# A minibinder against a Rap1a immunity protein domain

The binder covered a largely basic surface, formed by a helix and a neighbouring loop, on a Rap1a immunity protein domain-containing protein from Variovorax.

Target sequence: MKTIFLVAALFSSTAFATKPVISVYEGLPCRTVLEHRRDGSVRAQLHQYARGYISAYNTYNAQRIYPDLSEKMVVDYVVKHCRKNPGYGTLNAIRSMAIELGAADLPRTKEP

Starting 67-residue minibinder: MSELAKKVEEALKAPSVEEAFEIIYNYLKENGISLYEFADSPEGQEFLMEIPASESDFEEYVARKDA

Modelled complex:
């Protein structure tokens, strides 16, 4: 009986060892954006999120993303990305947008 | 397949974005369907996902045609 209780207690406390959590803001959920994409507050949040992401990228990377996108351009891109990816946070959309802007704005010549 | 779904399929085969928008616009006007009702429908979401243009591009088209 004591052995069974100890096993049950160990099983009941099956909190797995966790890695330290690295805090990553993943943005508004895509479903939230799709539902509220016309709301000025949602649009402004997406715009400022994208600006923050690009600003941080440009601060710490040799290859910078130059256009500071308008609210309309950010929202348009994020909404289209979210239609394809409704189960994710908008971080994925912003990252994808930043990659395209980096490739489009800073072409690199192929070295022979 | 709904009539709206058939119209979206037809529009996505159009040779240009502007022709696709015109097909959808005419259908919406003929049937009294608002831009927002369309954009929030499953068929409208498919159209806006697949068309090589943004939702804002379609909204601007509709606003221009309604003027």
């Amino acid at each position: 009986m004591k052995t069974i209780f100890l096993v049950a207690a160990l099983f009941s406390s099956t909190a797995f060892a966790t890695k330290p959590v690295i805090s990553v803001y993943e943005g508004l959920p895509c479903r939230t954006v799709l539902e509220h994409r016309r709301d000025g507050s949602v649009r402004a949040q997406l715009h400022q999120y994208a600006r923050g992401y690009i600003s941080a990228y440009n601060t710490y990377n040799a290859q910078r993303i130059y256009p500071d996108l308008s609210e309309k351009m950010v929202v348009d891109y994020v909404v289209k990305h979210c239609r394809k990816n409704p189960g994710y946070g908008t971080l994925n959309a912003i990252r994808s947008m930043a990659i395209e802007l980096g490739a489009a704005d800073l072409p690199r010549t192929k070295e022979p | 397949m709904s009539e709206l779904a058939k119209k979206v399929e037809e529009a996505l085969k159009a040779p240009s974005v502007e022709e696709a928008f015109e097909i959808i616009y005419n259908y919406l006007k003929e049937n009294g369907i608002s831009l927002y009702e369309f954009a929030d429908s499953p068929e409208g979401q498919e159209f806006l996902m697949e068309i090589p243009a943004s939702e804002s591009d379609f909204e601007e088209y509709v606003a221009r045609k309604d003027a």

The target's loop presented Arg37 and Arg38, and its helix presented Lys72, Asp76, Val79, Lys80, Arg83 and Lys84. All structures and binding effects described here were computed, not measured. Each candidate was made from the best design so far, called the template, and compared with it.

## Binder helix 3 and the arginine loop

A39E was predicted to boost binding. In helix 3, Ala39 had only grazed the target's Arg37 and Arg38, whereas glutamate formed a salt bridge with Arg38, probably by bringing a complementary charge within reach. The substitution was carried into the template.

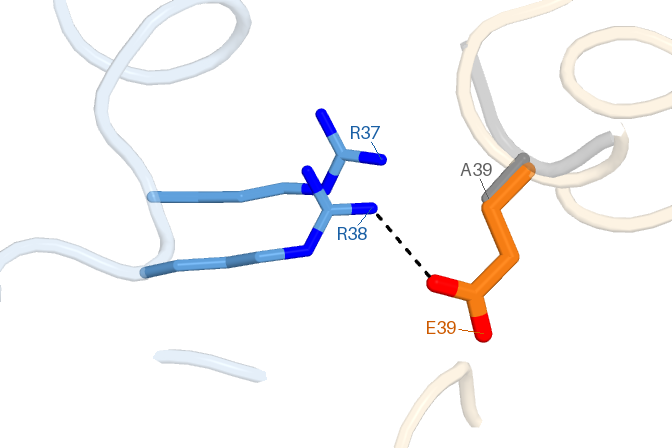
A39E beside target Arg37 and Arg38, with the old side chain gray, the new one orange and target residues blue. These views use one predicted model apiece and draw its polar contacts as dashes; the text goes by what most predictions agree on, which may be fewer bonds.

D40E+S56P was strongly disfavored by the calculation. Asp40 had formed salt bridges with the target's Arg37 and Arg38, while Ser56, in helix 5, had rested against Lys72 and hydrogen-bonded to Asp76. The candidate could not be placed reliably on the target. Proline lacks serine's hydrogen-bond donors, but the longer acid may also have contributed.

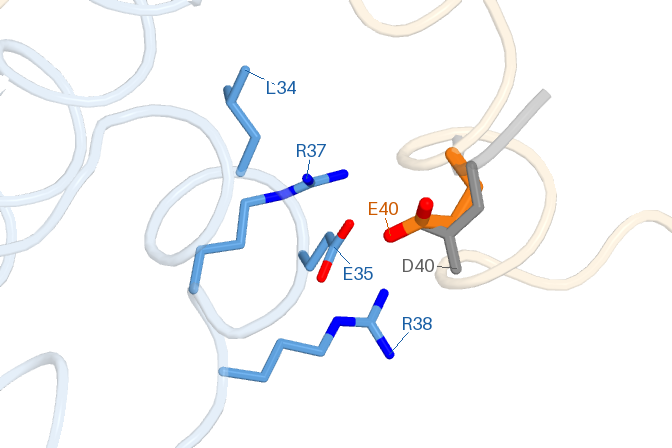
D40E with target Leu34, Glu35, Arg37 and Arg38.

Y36R was predicted to diminish binding. Like the tyrosine, the new arginine lay against the target's Arg38, but it brought like charges together. That repulsion probably outweighed a backbone hydrogen bond gained between the binder's Met49 and the target's Lys80.

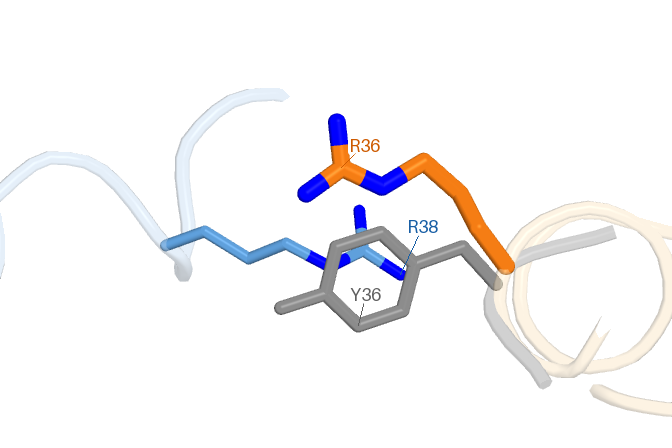
Y36R next to target Arg38.

## Binder helix 4 and the adjoining loop

For I51R+E60L, the calculation indicated greatly diminished binding. The loop residue Ile51 had made a backbone hydrogen bond to the target's Lys80, and Glu60, in helix 5, a salt bridge with Lys72. No dependable pose emerged. Either adding a cation near Lys80 or removing the partner of Lys72 could have been responsible.

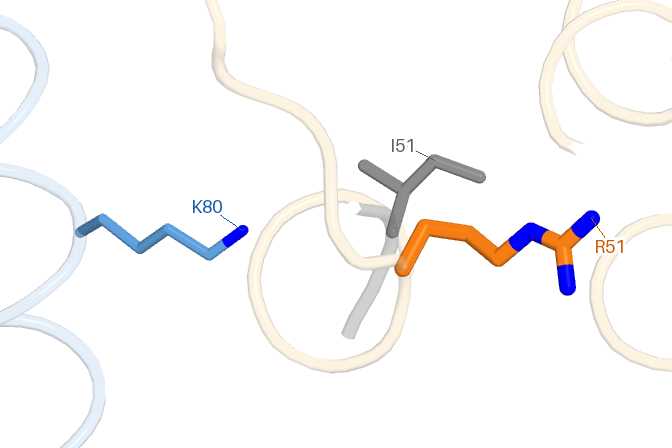
I51R near target Lys80.

M49Q was disfavored by the calculation. Methionine and glutamine both packed against the target's Arg83 and Lys84, so the contacts did not explain the difference. The hydrocarbon stems of these basic residues may prefer a nonpolar neighbour.

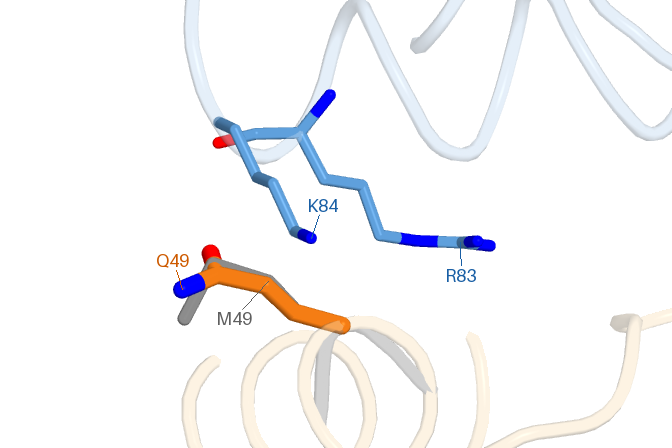
M49Q alongside target Arg83 and Lys84.

L48F was predicted to diminish binding sharply. Phenylalanine kept leucine's backbone hydrogen bond to the target's Lys80 but lost its packing against Arg83, and the binder's Met49 came away from Lys84. A new backbone hydrogen bond from the binder's Glu39 to the target's Arg37 did not compensate. The ring apparently fitted this part of helix 4 poorly.

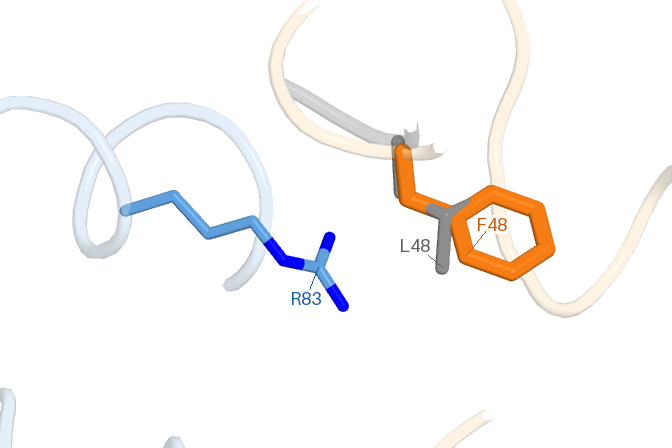
L48F beside target Arg83.

The calculation favored Q45N+S54T. In helix 4, Asn45 retained glutamine's hydrogen bond to the target's Arg83 without its packing. In the loop, Thr54 packed against and hydrogen-bonded to the target's Asp76, as serine had, and the binder's Ser56 gained a backbone hydrogen bond to Asp76. That extra bond may have helped, although this comparison could credit neither substitution alone. Both joined A39E in the template.

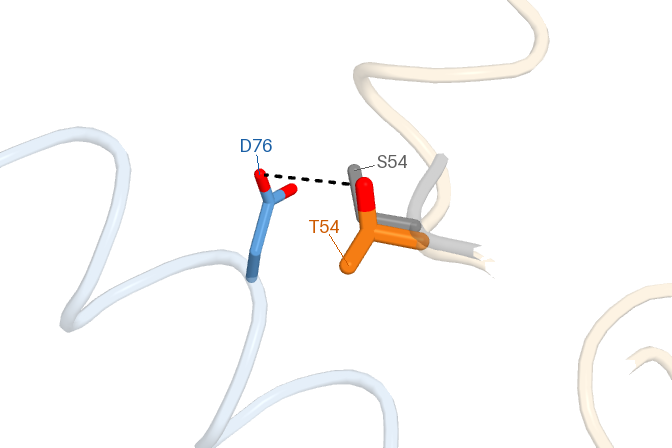
S54T next to target Asp76.

## Binder helix 5 and the arginine loop

Y36F left predicted binding essentially unchanged. Phenylalanine lay against the target's Arg38 just as tyrosine had, suggesting that the hydroxyl added little to the ring's contact. The template kept Tyr36.

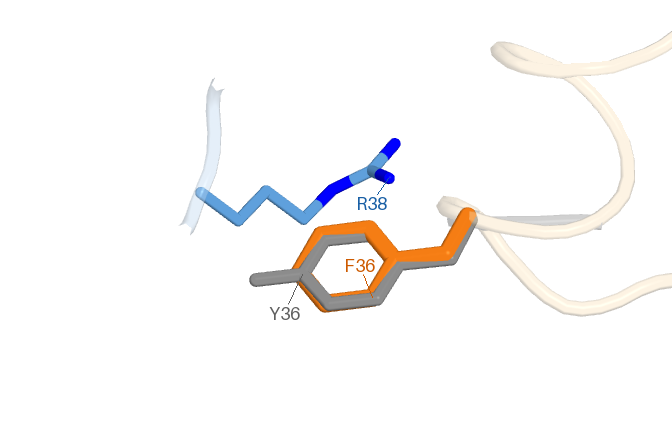
Y36F against target Arg38.

E55D+E60K, both in helix 5, was heavily disfavored by the calculation. Asp55 preserved the salt bridges of Glu55 with the target's Arg37 and Arg83 but no longer packed against Arg37. Lys60 found no stable partner in place of the bridge to Lys72, and the binder's Thr54 lost its hydrogen bond to Asp76. Shortening one acid and reversing the other's charge may both have been costly.

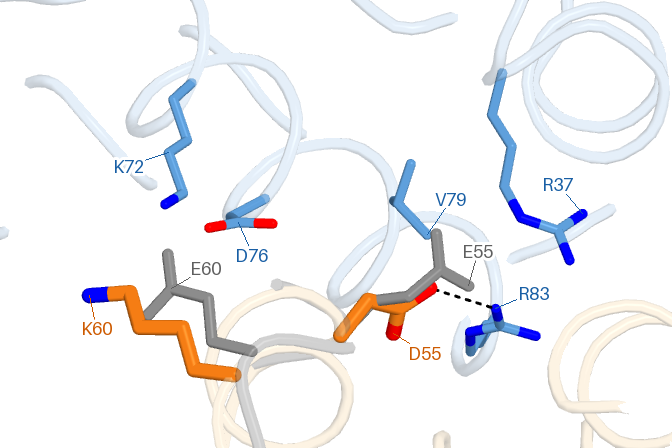
E55D+E60K among target Arg37, Lys72, Asp76, Val79 and Arg83.

With E50S+E55G, binding was predicted to diminish greatly. Glu50, in helix 4, had merely brushed the target's Lys80, and serine made no lasting contact. Gly55 gave up the bridges to Arg37 and Arg83 and the packing on Arg37, only skimming Asp76. The binder's Leu48 also lost its backbone hydrogen bond to Lys80, though Asn45 now packed against Arg83. Losing Glu55 seemed the likelier cause, but it was not tested alone.

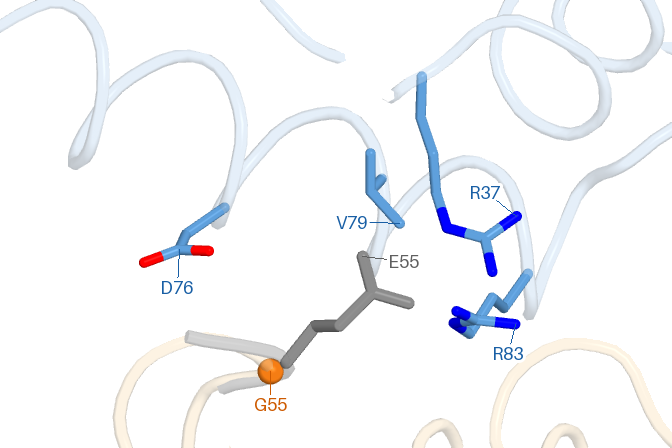
E55G with target Arg37, Asp76, Val79 and Arg83.

A53L+S56P was strongly disfavored by the calculation. The loop residue Ala53 had made a backbone hydrogen bond to the target's Lys80, and Ser56 had touched Lys72 and hydrogen-bonded to Asp76. As with the earlier proline candidate, the binding mode was uncertain. This recurrence cast suspicion on proline without clearing the bulkier leucine.

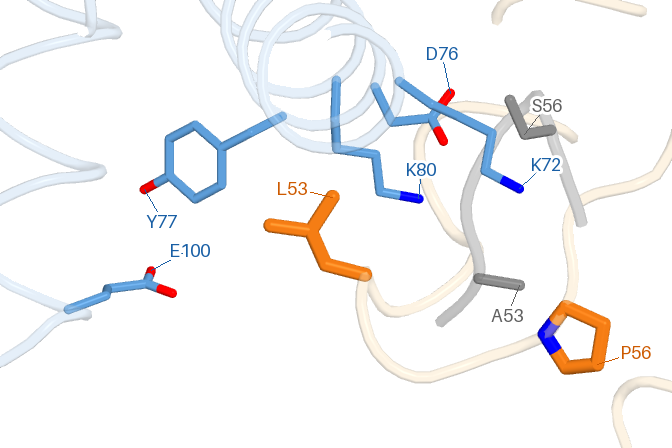
A53L+S56P laid onto the template's pose, with target Lys72, Asp76, Tyr77, Lys80 and Glu100.

The calculation disfavored S56N. Asparagine still rested against the target's Lys72, but serine's side-chain and backbone hydrogen bonds to Asp76 disappeared, as did that of the binder's Thr54. A small hydroxyl side chain apparently suited this aspartate better than a longer amide.

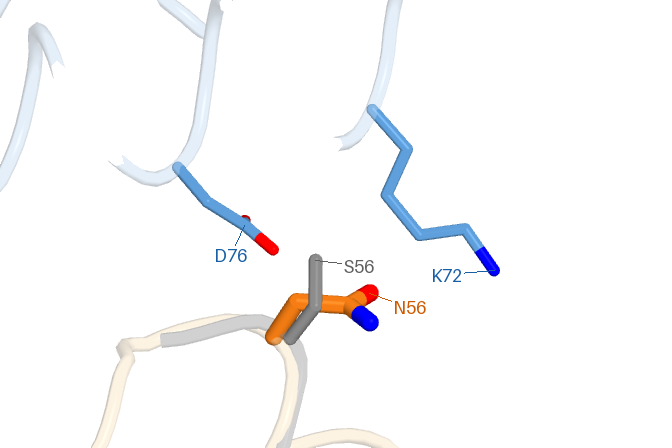
S56N beside target Lys72 and Asp76.

Y36E+E60R was predicted to diminish binding severely. Glu36 kept tyrosine's packing against the target's Arg38 and added a salt bridge, while Arg60 replaced the bridge to Lys72 with an approach of like charges. Repulsion there plausibly overwhelmed any gain, although losing the aromatic ring may also have mattered.

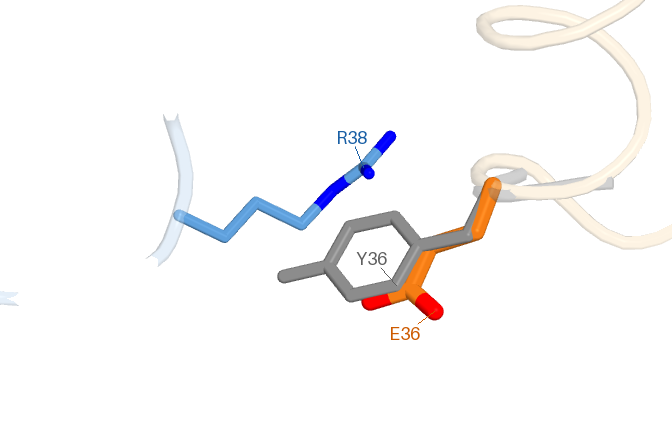
Y36E next to target Arg38.

## Contacts along the target helix

T54S was neutral in the calculation, and Thr54 stayed. Both residues packed against and hydrogen-bonded to the target's Asp76. Threonine's methyl group therefore seemed to contribute little to the earlier gain from Q45N+S54T.

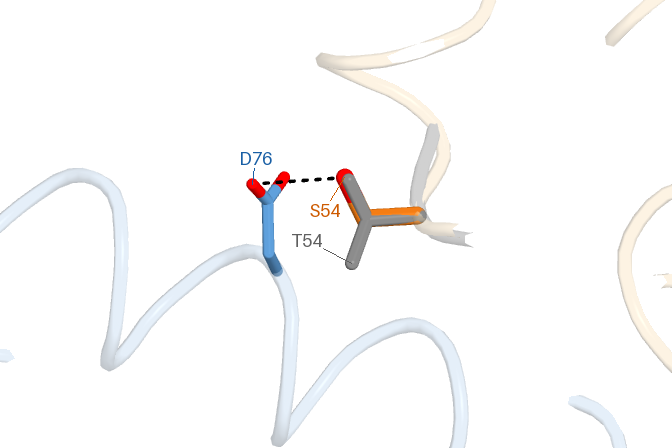
T54S beside target Asp76.

For L48V, a large drop in binding was predicted. Valine still packed against the target's Arg83, but the backbone hydrogen bond to Lys80 vanished, the binder shifted, and its Ser56 lost the backbone bond to Asp76. Together with L48F, this suggested that leucine's particular size and shape seated the binder.

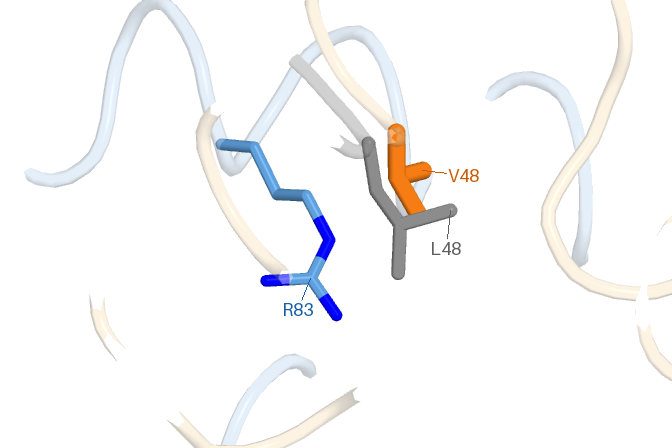
L48V against target Arg83.

N45G made no appreciable difference to predicted binding, and Asn45 was retained. Glycine gave up the hydrogen bond to the target's Arg83 and hardly reached that residue, so the bond appeared dispensable.

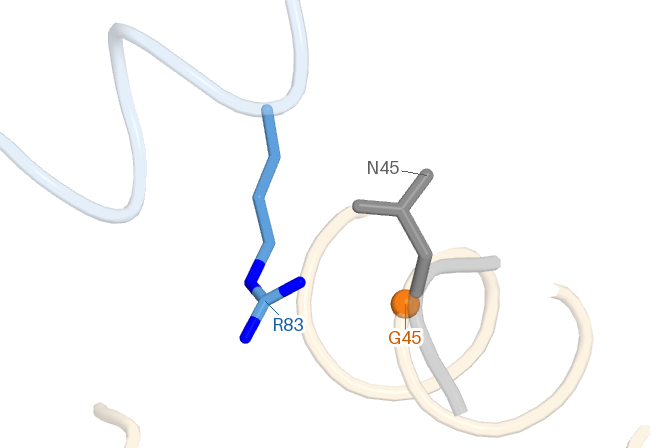
N45G near target Arg83.

The calculation strongly disfavored E50Q+E60I. These substitutions removed the acid that grazed the target's Lys80 and the one that bridged to Lys72, and no reliable pose was found. Every candidate lacking Glu60 had fared much worse, which implicated that residue, although each carried a second substitution.

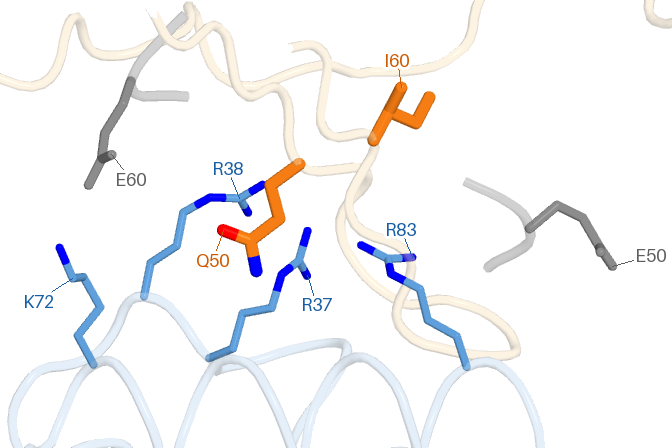
E50Q+E60I laid onto the template's pose, with target Arg37, Arg38, Lys72 and Arg83.

I51L was neither favored nor disfavored by the calculation, and Ile51 remained. Leucine kept the backbone hydrogen bond to the target's Lys80, which need not depend on side-chain branching. The binder's Glu39 gained a backbone hydrogen bond to Arg83, and Asn45 packed against the same arginine, without evident benefit.

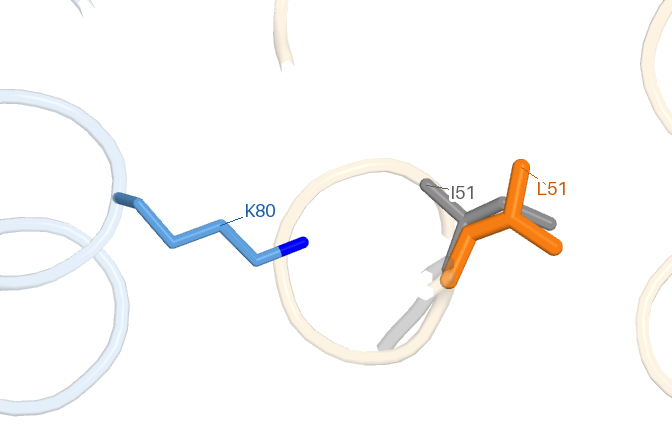
I51L near target Lys80.

## What the target wants from a binder

The best design carried A39E+Q45N+S54T. It was predicted to bind far better than the starting design, with a confidently modelled interface.

Final sequence: MSELAKKVEEALKAPSVEEAFEIIYNYLKENGISLYEFEDSPEGNEFLMEIPATESDFEEYVARKDA

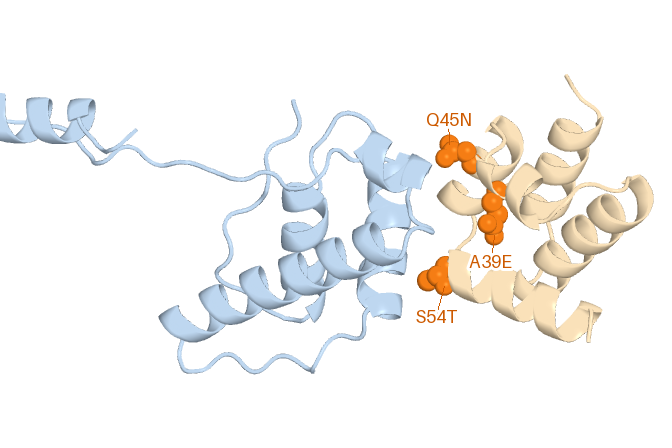
The final complex, with the target pale blue, the binder pale orange and side chains that differ from the start as orange spheres.

The predictions favored an acidic binder face: Glu39 and Asp40 toward the target's Arg37 and Arg38, Glu55 between Arg37 and Arg83, and Glu60 toward Lys72. Only Glu39 was tested alone, so the case for the others rested on contacts and paired substitutions. Opposite the target's Asp76, they favored small hydroxyl residues, serine or threonine at binder position 54 and serine at 56.

Nonpolar side chains mattered as well. The calculation preferred Leu48 and Met49 against the target's Arg83 and Lys84, and accepted either tyrosine or phenylalanine at binder position 36, against Arg38. Binder residues 48, 51 and 53 held the target's Lys80 through backbone hydrogen bonds, with isoleucine or leucine serving at 51, while position 45 tolerated even glycine.

The predictions argued against arginine at binder position 36, phenylalanine or valine at 48, glutamine at 49 and asparagine at 56. On the less direct evidence of paired substitutions, they also discouraged proline at 56, shortening Glu55 and giving up the negative charge at 60.